A phenylalanine on one of the target's helices sits amid several nanobody side chains, with a histidine on one side and a lysine on the other. The target is a HIT domain-containing protein from a Xanthomonadales bacterium.

Target sequence: MTTITINPKLKADTFELGQLNGQTLLLMKNSLVPWFIVLPNTHETELFKLDKSERAKLDKNIDLLSGFLVNHFKTEKLNIATIGNIVSQMHVHIIGRCVDDPFWPGVVWGQAKKTEYKKEEVERMIQLLSHEFTNHFCKALL

Starting nanobody: QVQLVESGGGLVQAEGSLRLSCLVSGDNFESLVLGWYRQAPGKQREFVARIASLGFTFYADSVRGRFTISKDNSKKTLYLQMGSLQPEDTAVYYCRLYSPTSYWGQGTQVTVSS

This is the structural model for those sequences.
Amino acid sequence: MTTITINPKLKADTFELGQLNGQTLLLMKNSLVPWFIVLPNTHETELFKLDKSERAKLDKNIDLLSGFLVNHFKTEKLNIATIGNIVSQMHVHIIGRCVDDPFWPGVVWGQAKKTEYKKEEVERMIQLLSHEFTNHFCKALL
Amino acid sequence: QVQLVESGGGLVQAEGSLRLSCLVSGDNFESLVLGWYRQAPGKQREFVARIASLGFTFYADSVRGRFTISKDNSKKTLYLQMGSLQPEDTAVYYCRLYSPTSYWGQGTQVTVSS
Repeated sequence: MTTITINPKLKADTFELGQLNGQTLLLMKNSLVPWFIVLPNTHETELFKLDKSERAKLDKNIDLLSGFLVNHFKTEKLNIATIGNIVSQMHVHIIGRCVDDPFWPGVVWGQAKKTEYKKEEVERMIQLLSHEFTNHFCKALL
Repeated sequence: QVQLVESGGGLVQAEGSLRLSCLVSGDNFESLVLGWYRQAPGKQREFVARIASLGFTFYADSVRGRFTISKDNSKKTLYLQMGSLQPEDTAVYYCRLYSPTSYWGQGTQVTVSS
């Protein structure tokens, strides 16, 4: 089992929500769109080198989060990407997009526009994930 | 058969306030994703605000900070609190239920005089 440390930039830019099927789940600090990041348990920086077991967990988590976004946020289009030009640590974005979101039809990266989550909103996100993914989601301590 | 009934529109002076209501028939109101749209004469219907599961809210840029979307689960009612109204907010406002098949209300007129 590889133990990972969250890259400082990811840590600064996100709320740590907990773990989904043993992988770290982060929420971007921009409430304009529901924007998750999943960190596989690996020191590999490229997806094609990820071992099969960890890749299977990642694939499952992408599917679970995609369904969660469609079900609870009525996401019209998923944006799923890994982009390591600034942060080389492997991290996968799963983003719920709608025609009505303020970045449509563009990408969410590189945009200055943002709004912040209230503490209560992050807590509600954790609560919703815990209810939806009983036994698969473990909320972050402290 | 879901029905959406808007109310609370009217004539208001610029910088004024108004609260729209949308009564939603049907079960499971608490889990519904609901929103407000508006259509000015000669323009396309445009997004105003949306409220998703557990109260997450989203706003069009033109109304963020001025309008507040909310809901009251016990009354099965969606609200839009509109503040700092301007003449360009004049439109028919529609309530929407997001779903595989969207449902729309009949609309309520808001007119903002200068």

Every structure and binding effect here is a model's best estimate, computed rather than measured. Numbering runs sequentially along each chain, not by an antibody scheme. Each mutant alters the incumbent, the best nanobody so far.

Problem. The binder's CDR3 residue Arg96 has no steady contact with the target. What is the verdict on R96D?

Solution. Very unfavourable, with much weaker predicted binding. The mutant has no reliable modelled pose. Contacts do not explain this, though reversing the charge might disturb CDR3 or repel nearby target Glu76.

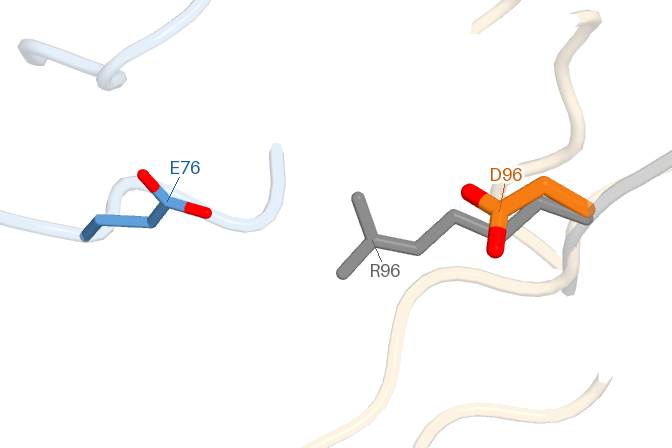
R96D laid onto the incumbent's pose near Glu76, with the old side chain gray, the new one orange and target residues blue. Each close-up shows one of several predicted models, with close polar atoms joined by dashes; the text goes by what most predictions agree on, which may be fewer bonds.

Problem. Tyr98, in CDR3, rests against target Lys74. Would swapping the incumbent for Y98K improve the design?

Solution. Yes, a predicted improvement, and Y98K becomes the incumbent. Lys98 still touches target Lys74 and adds packing and a salt bridge with target Glu76, probably because a long, positively charged side chain can serve both. Elsewhere, binder Tyr37 gains a hydrogen bond to target Asp100, while binder Arg50 loses one to the backbone of target Phe73.

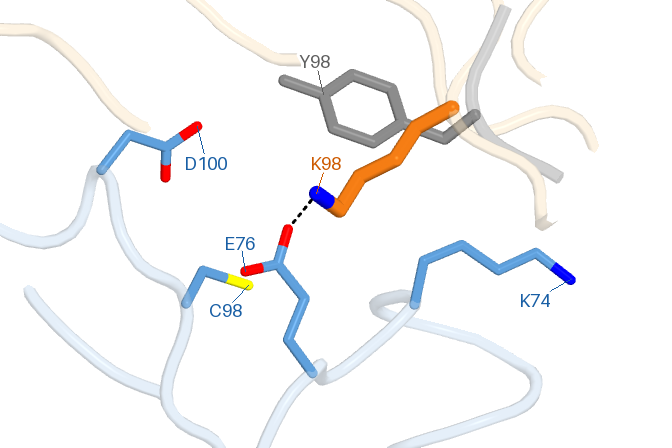
Y98K with target Lys74, Glu76, Cys98 and Asp100.

Problem. Ser53, in CDR2, lies against target His72 and hydrogen-bonds to both its side chain and its backbone. What does S53V do to recognition?

Solution. Predicted recognition suffers. Valine touches target His72 and Leu128 but makes none of those hydrogen bonds, and binder Asp61 adds packing on target Lys113. Nonpolar contact seems a poor trade for the bonds.

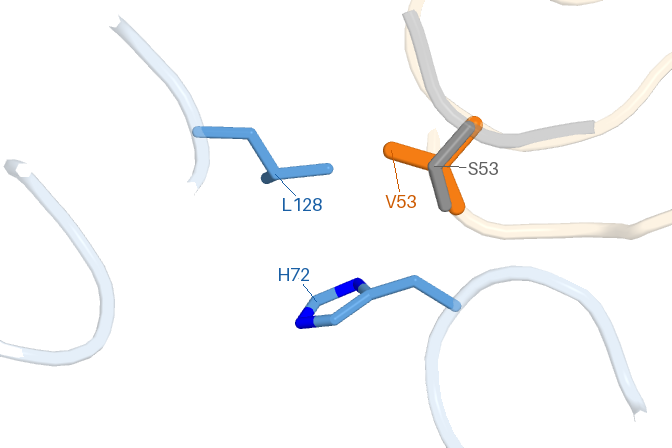
S53V with target His72 and Leu128.

Problem. Phe58, in CDR2, nestles against target Leu32, Pro34 and Phe73. Can F58Y be regarded as beneficial?

Solution. No, it is predicted to be inconsequential, so Phe58 stays. Tyrosine meets the same residues, suggesting that the ring does the work and the hydroxyl is merely tolerated.

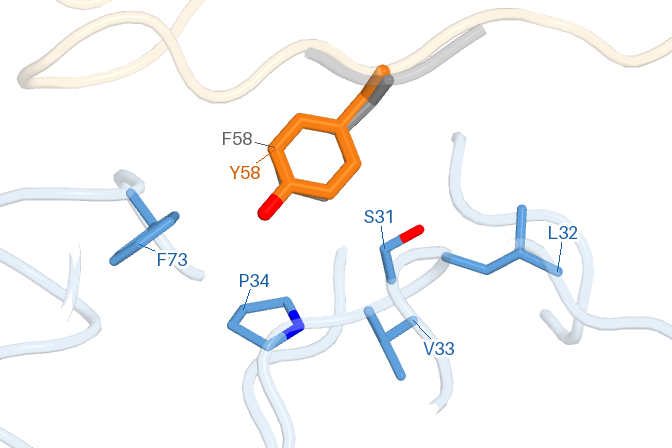
F58Y with target Leu32, Pro34 and Phe73.

Problem. Phe56, in CDR2, sits among target Phe73, Tyr117, Glu121, Arg124 and Met125. How does F56L change affinity?

Solution. It is predicted to lower it sharply. Leucine loses target Tyr117 and Arg124, and binder Ser53 stops packing on target His72. A smaller side chain without a flat ring probably underfills this pocket.

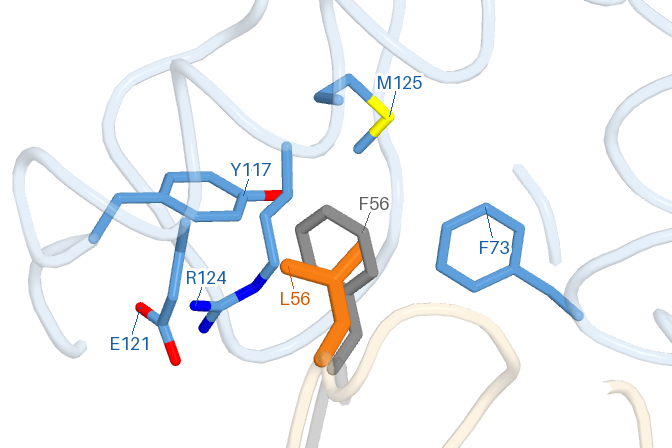
F56L with target Phe73, Tyr117, Glu121, Arg124 and Met125.

Problem. Ala52, in CDR2, touches target Phe73. What is the verdict on A52Y?

Solution. Strongly unfavourable for predicted binding. No dependable pose emerges, perhaps because a bulky ring cannot fit where a methyl group already meets the target.

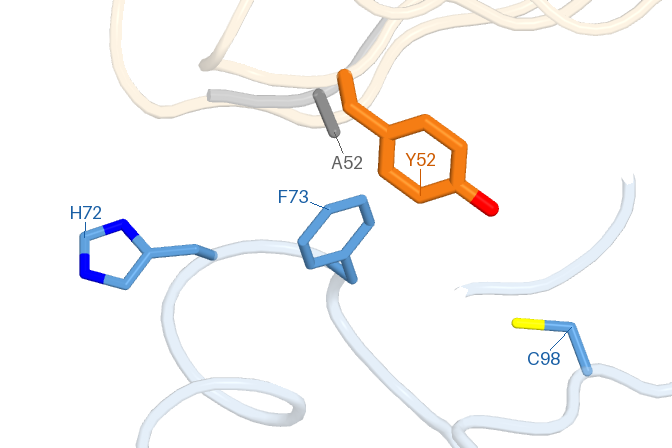
A52Y with target His72, Phe73 and Cys98.

Problem. Ser53 ties CDR2 to target His72 through hydrogen bonds. Would S53D be a step up from the incumbent?

Solution. No, the prediction is a lateral change, and serine stays. Aspartate gives up one bond to the backbone of target His72 but keeps the backbone-to-backbone bond, the side-chain bond and the packing. Taken with valine, this suggests the position suits a small polar residue.

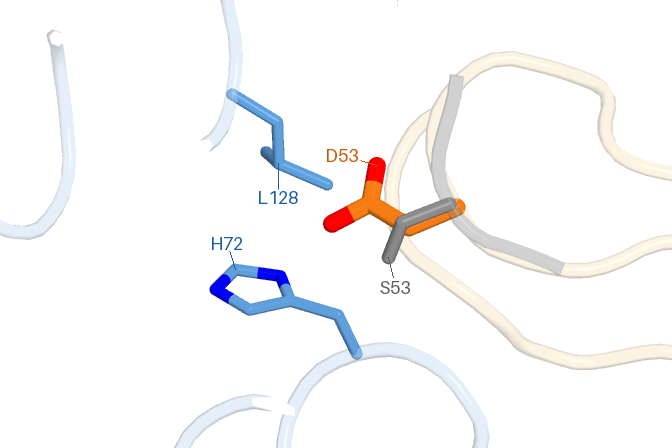
S53D with target His72 and Leu128.

Problem. The ring of binder Phe56 occupies the pocket between target Phe73 and the helix bearing Met125. How does F56Y affect recognition?

Solution. Recognition suffers badly in the prediction. Tyrosine hydrogen-bonds to the backbone of target Glu121 and Met125, but loses contact with target Arg124. The hydroxyl may displace the ring in a snug pocket, or shed water at a cost the new bonds cannot repay.

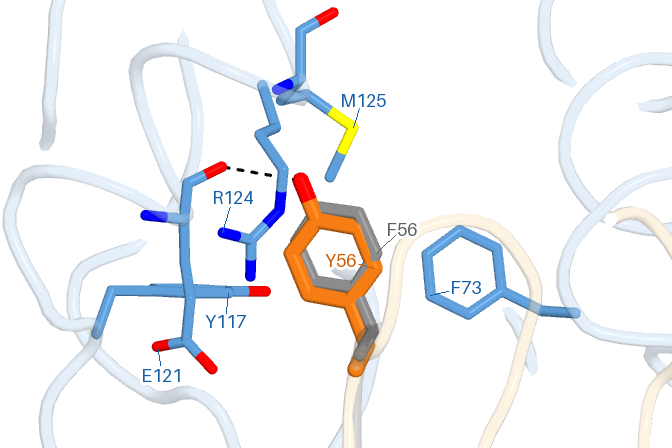
F56Y with target Phe73, Tyr117, Glu121, Arg124 and Met125.

Problem. Binder Val33, in CDR1, leans on target Lys74. Is V33D beneficial for engaging the target?

Solution. No, it is predicted to be detrimental. Aspartate touches target Lys74 without forming a salt bridge. Binder Arg50 and Lys98 gain hydrogen bonds to the target backbone, and binder Asp61 packs on target Lys113. However, binder Ala52 leaves target Phe73 and binder Ser53 loses its bonds to target His72, so a shift of CDR2 may outweigh the gains.

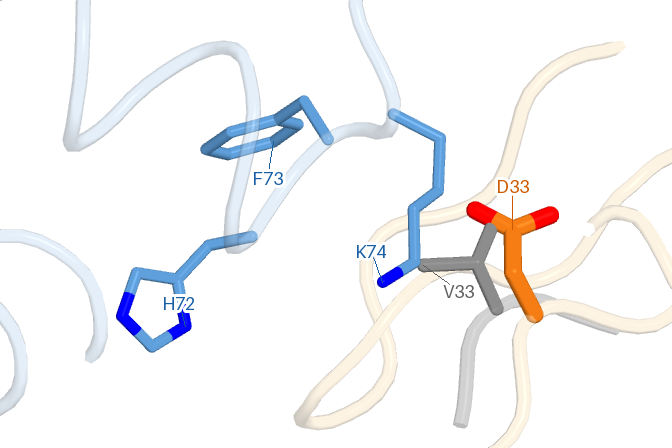
V33D with target His72, Phe73 and Lys74.

Problem. Binder Phe56 reaches from target Phe73 across to Tyr117 and Arg124. What does F56V do to affinity?

Solution. Predicted affinity falls steeply, and the complex cannot be modelled with confidence. Valine is hydrophobic but presumably too short to span the pocket.

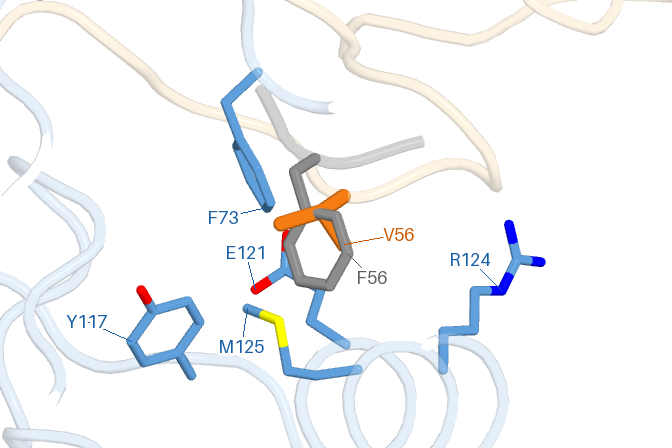
F56V with target Phe73, Tyr117, Glu121, Arg124 and Met125.

Problem. Binder Phe56 lies along target Glu121, Arg124 and Met125. What is the verdict on F56G?

Solution. Very unfavourable, with far weaker predicted binding and no trustworthy pose. Glycine probably leaves the pocket empty and may also loosen the loop.

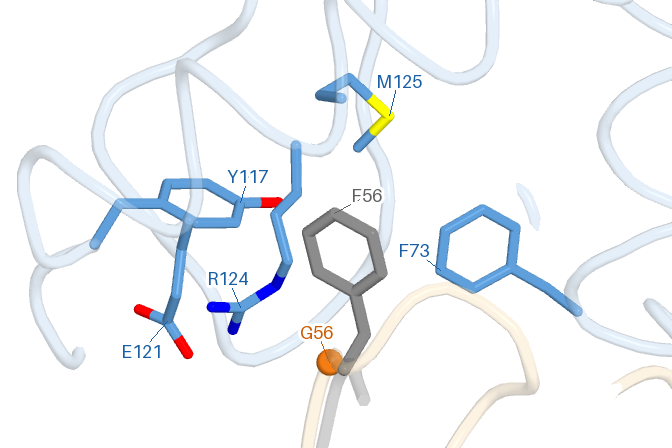
F56G laid onto the incumbent's pose, with target Phe73, Tyr117, Glu121, Arg124 and Met125.

Problem. Leu54, in CDR2, touches target Leu128 and hydrogen-bonds through its backbone to target Arg124. Would L54F improve on the incumbent?

Solution. No, it is predicted to be a sideways move, so leucine stays. Phenylalanine keeps both interactions, and its extra bulk apparently finds nothing more to grip.

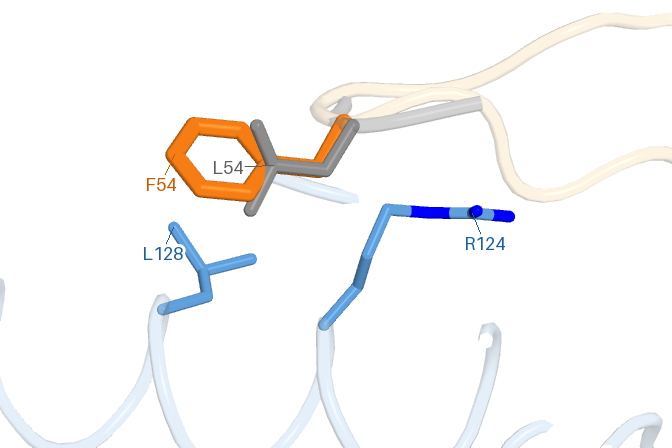
L54F with target Arg124 and Leu128.

Problem. Binder Leu54 offers its side chain to target Leu128 and its backbone to target Arg124. How does L54G affect recognition?

Solution. Predicted recognition improves, and L54G joins Y98K in the incumbent. Glycine keeps the backbone bond and gives up target Leu128, which binder Phe56 now touches. Lacking a side chain, glycine may let the loop turn more comfortably and settle the neighbouring ring.

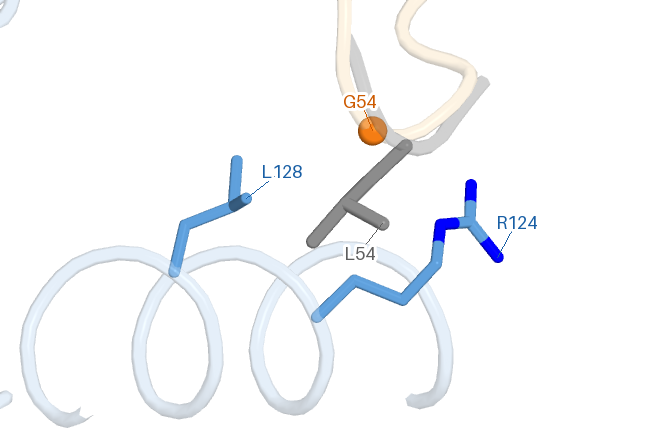
L54G with target Arg124 and Leu128.

Problem. Binder Lys98 lies against target Lys74 and forms a salt bridge with target Glu76. Can K98S be considered beneficial?

Solution. No, it is predicted to be highly detrimental, leaving no credible pose. Serine lacks both lysine's charge and the reach that lysine and tyrosine share, so it probably serves neither target residue.

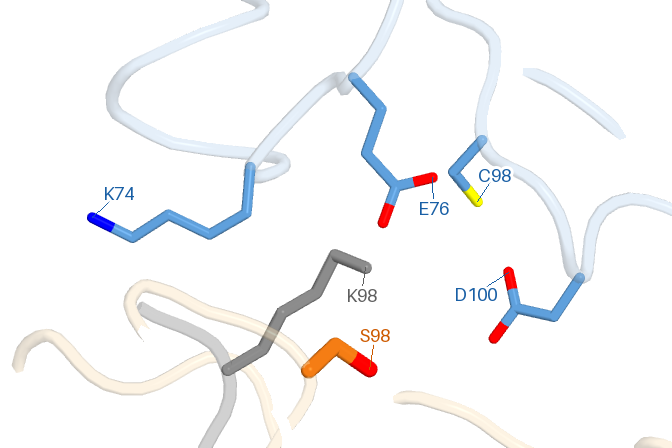
K98S with target Lys74, Glu76, Cys98 and Asp100.

Problem. With Gly54 in place, binder Phe56 touches target Leu128 as well as its earlier partners. How does F56L change affinity in this setting?

Solution. It is predicted to lower it greatly, this time with no reliable pose. The altered loop apparently does not make leucine an adequate substitute for the ring.

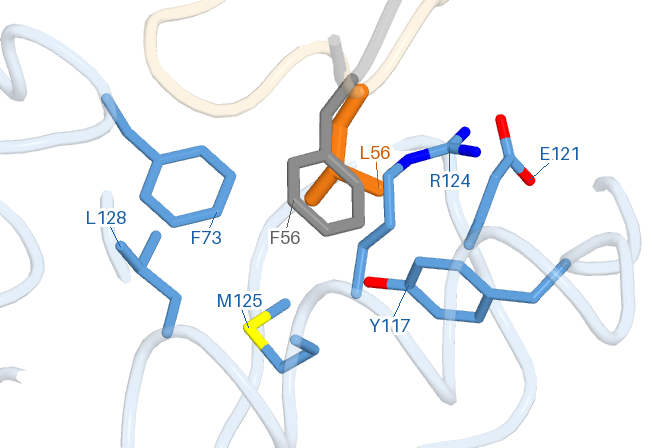
F56L with target Phe73, Tyr117, Glu121, Arg124, Met125 and Leu128.

Problem. In the Gly54 incumbent, binder Phe58 still meets target Leu32, Pro34 and Phe73. What is the verdict on F58Y here?

Solution. Neutral, with predicted binding unchanged, so Phe58 remains. The contacts are the same, and the hydroxyl again seems to find no partner.

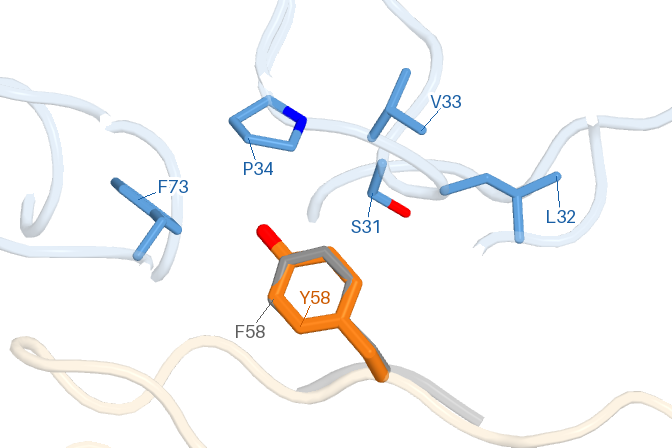
F58Y with target Leu32, Pro34 and Phe73.

The best design overall is L54G+Y98K, predicted to bind far better than the starting nanobody, with a confidently modelled interface.

Final nanobody: QVQLVESGGGLVQAEGSLRLSCLVSGDNFESLVLGWYRQAPGKQREFVARIASGGFTFYADSVRGRFTISKDNSKKTLYLQMGSLQPEDTAVYYCRLKSPTSYWGQGTQVTVSS

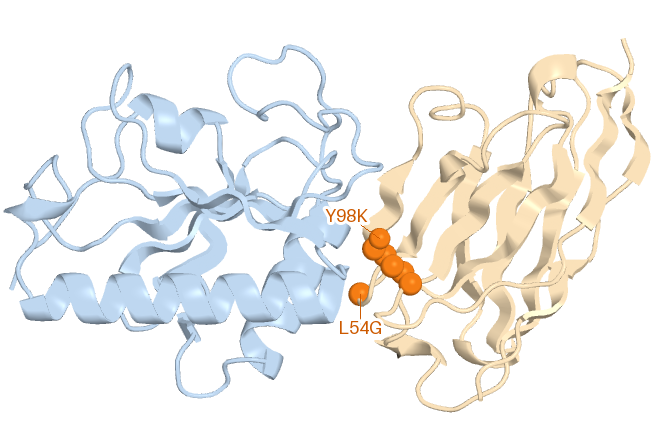
The final complex, with the target pale blue, the binder pale orange and the changes at positions 54 and 98 marked by orange spheres.

Against this target, the predictions favour surrounding its Phe73 with three binder residues: a small alanine at 52, phenylalanine at 56, and either phenylalanine or tyrosine at 58. Position 56 is especially strict, since both smaller residues and an added hydroxyl fare much worse.

Around that core, they favour serine or aspartate at binder position 53 for bonding to target His72, glycine at 54 with its backbone bonded to target Arg124, and lysine at 98 to reach target Lys74 and Glu76. The framework adds contacts whose importance is untested: Tyr37, Phe47 and Arg50 with target Asp100, the last from the edge of CDR2, and Asp61 with target Lys113. The predictions argue against a bulky ring at binder position 52, valine at 53, a short side chain at 98, and aspartate in place of binder Val33 or Arg96.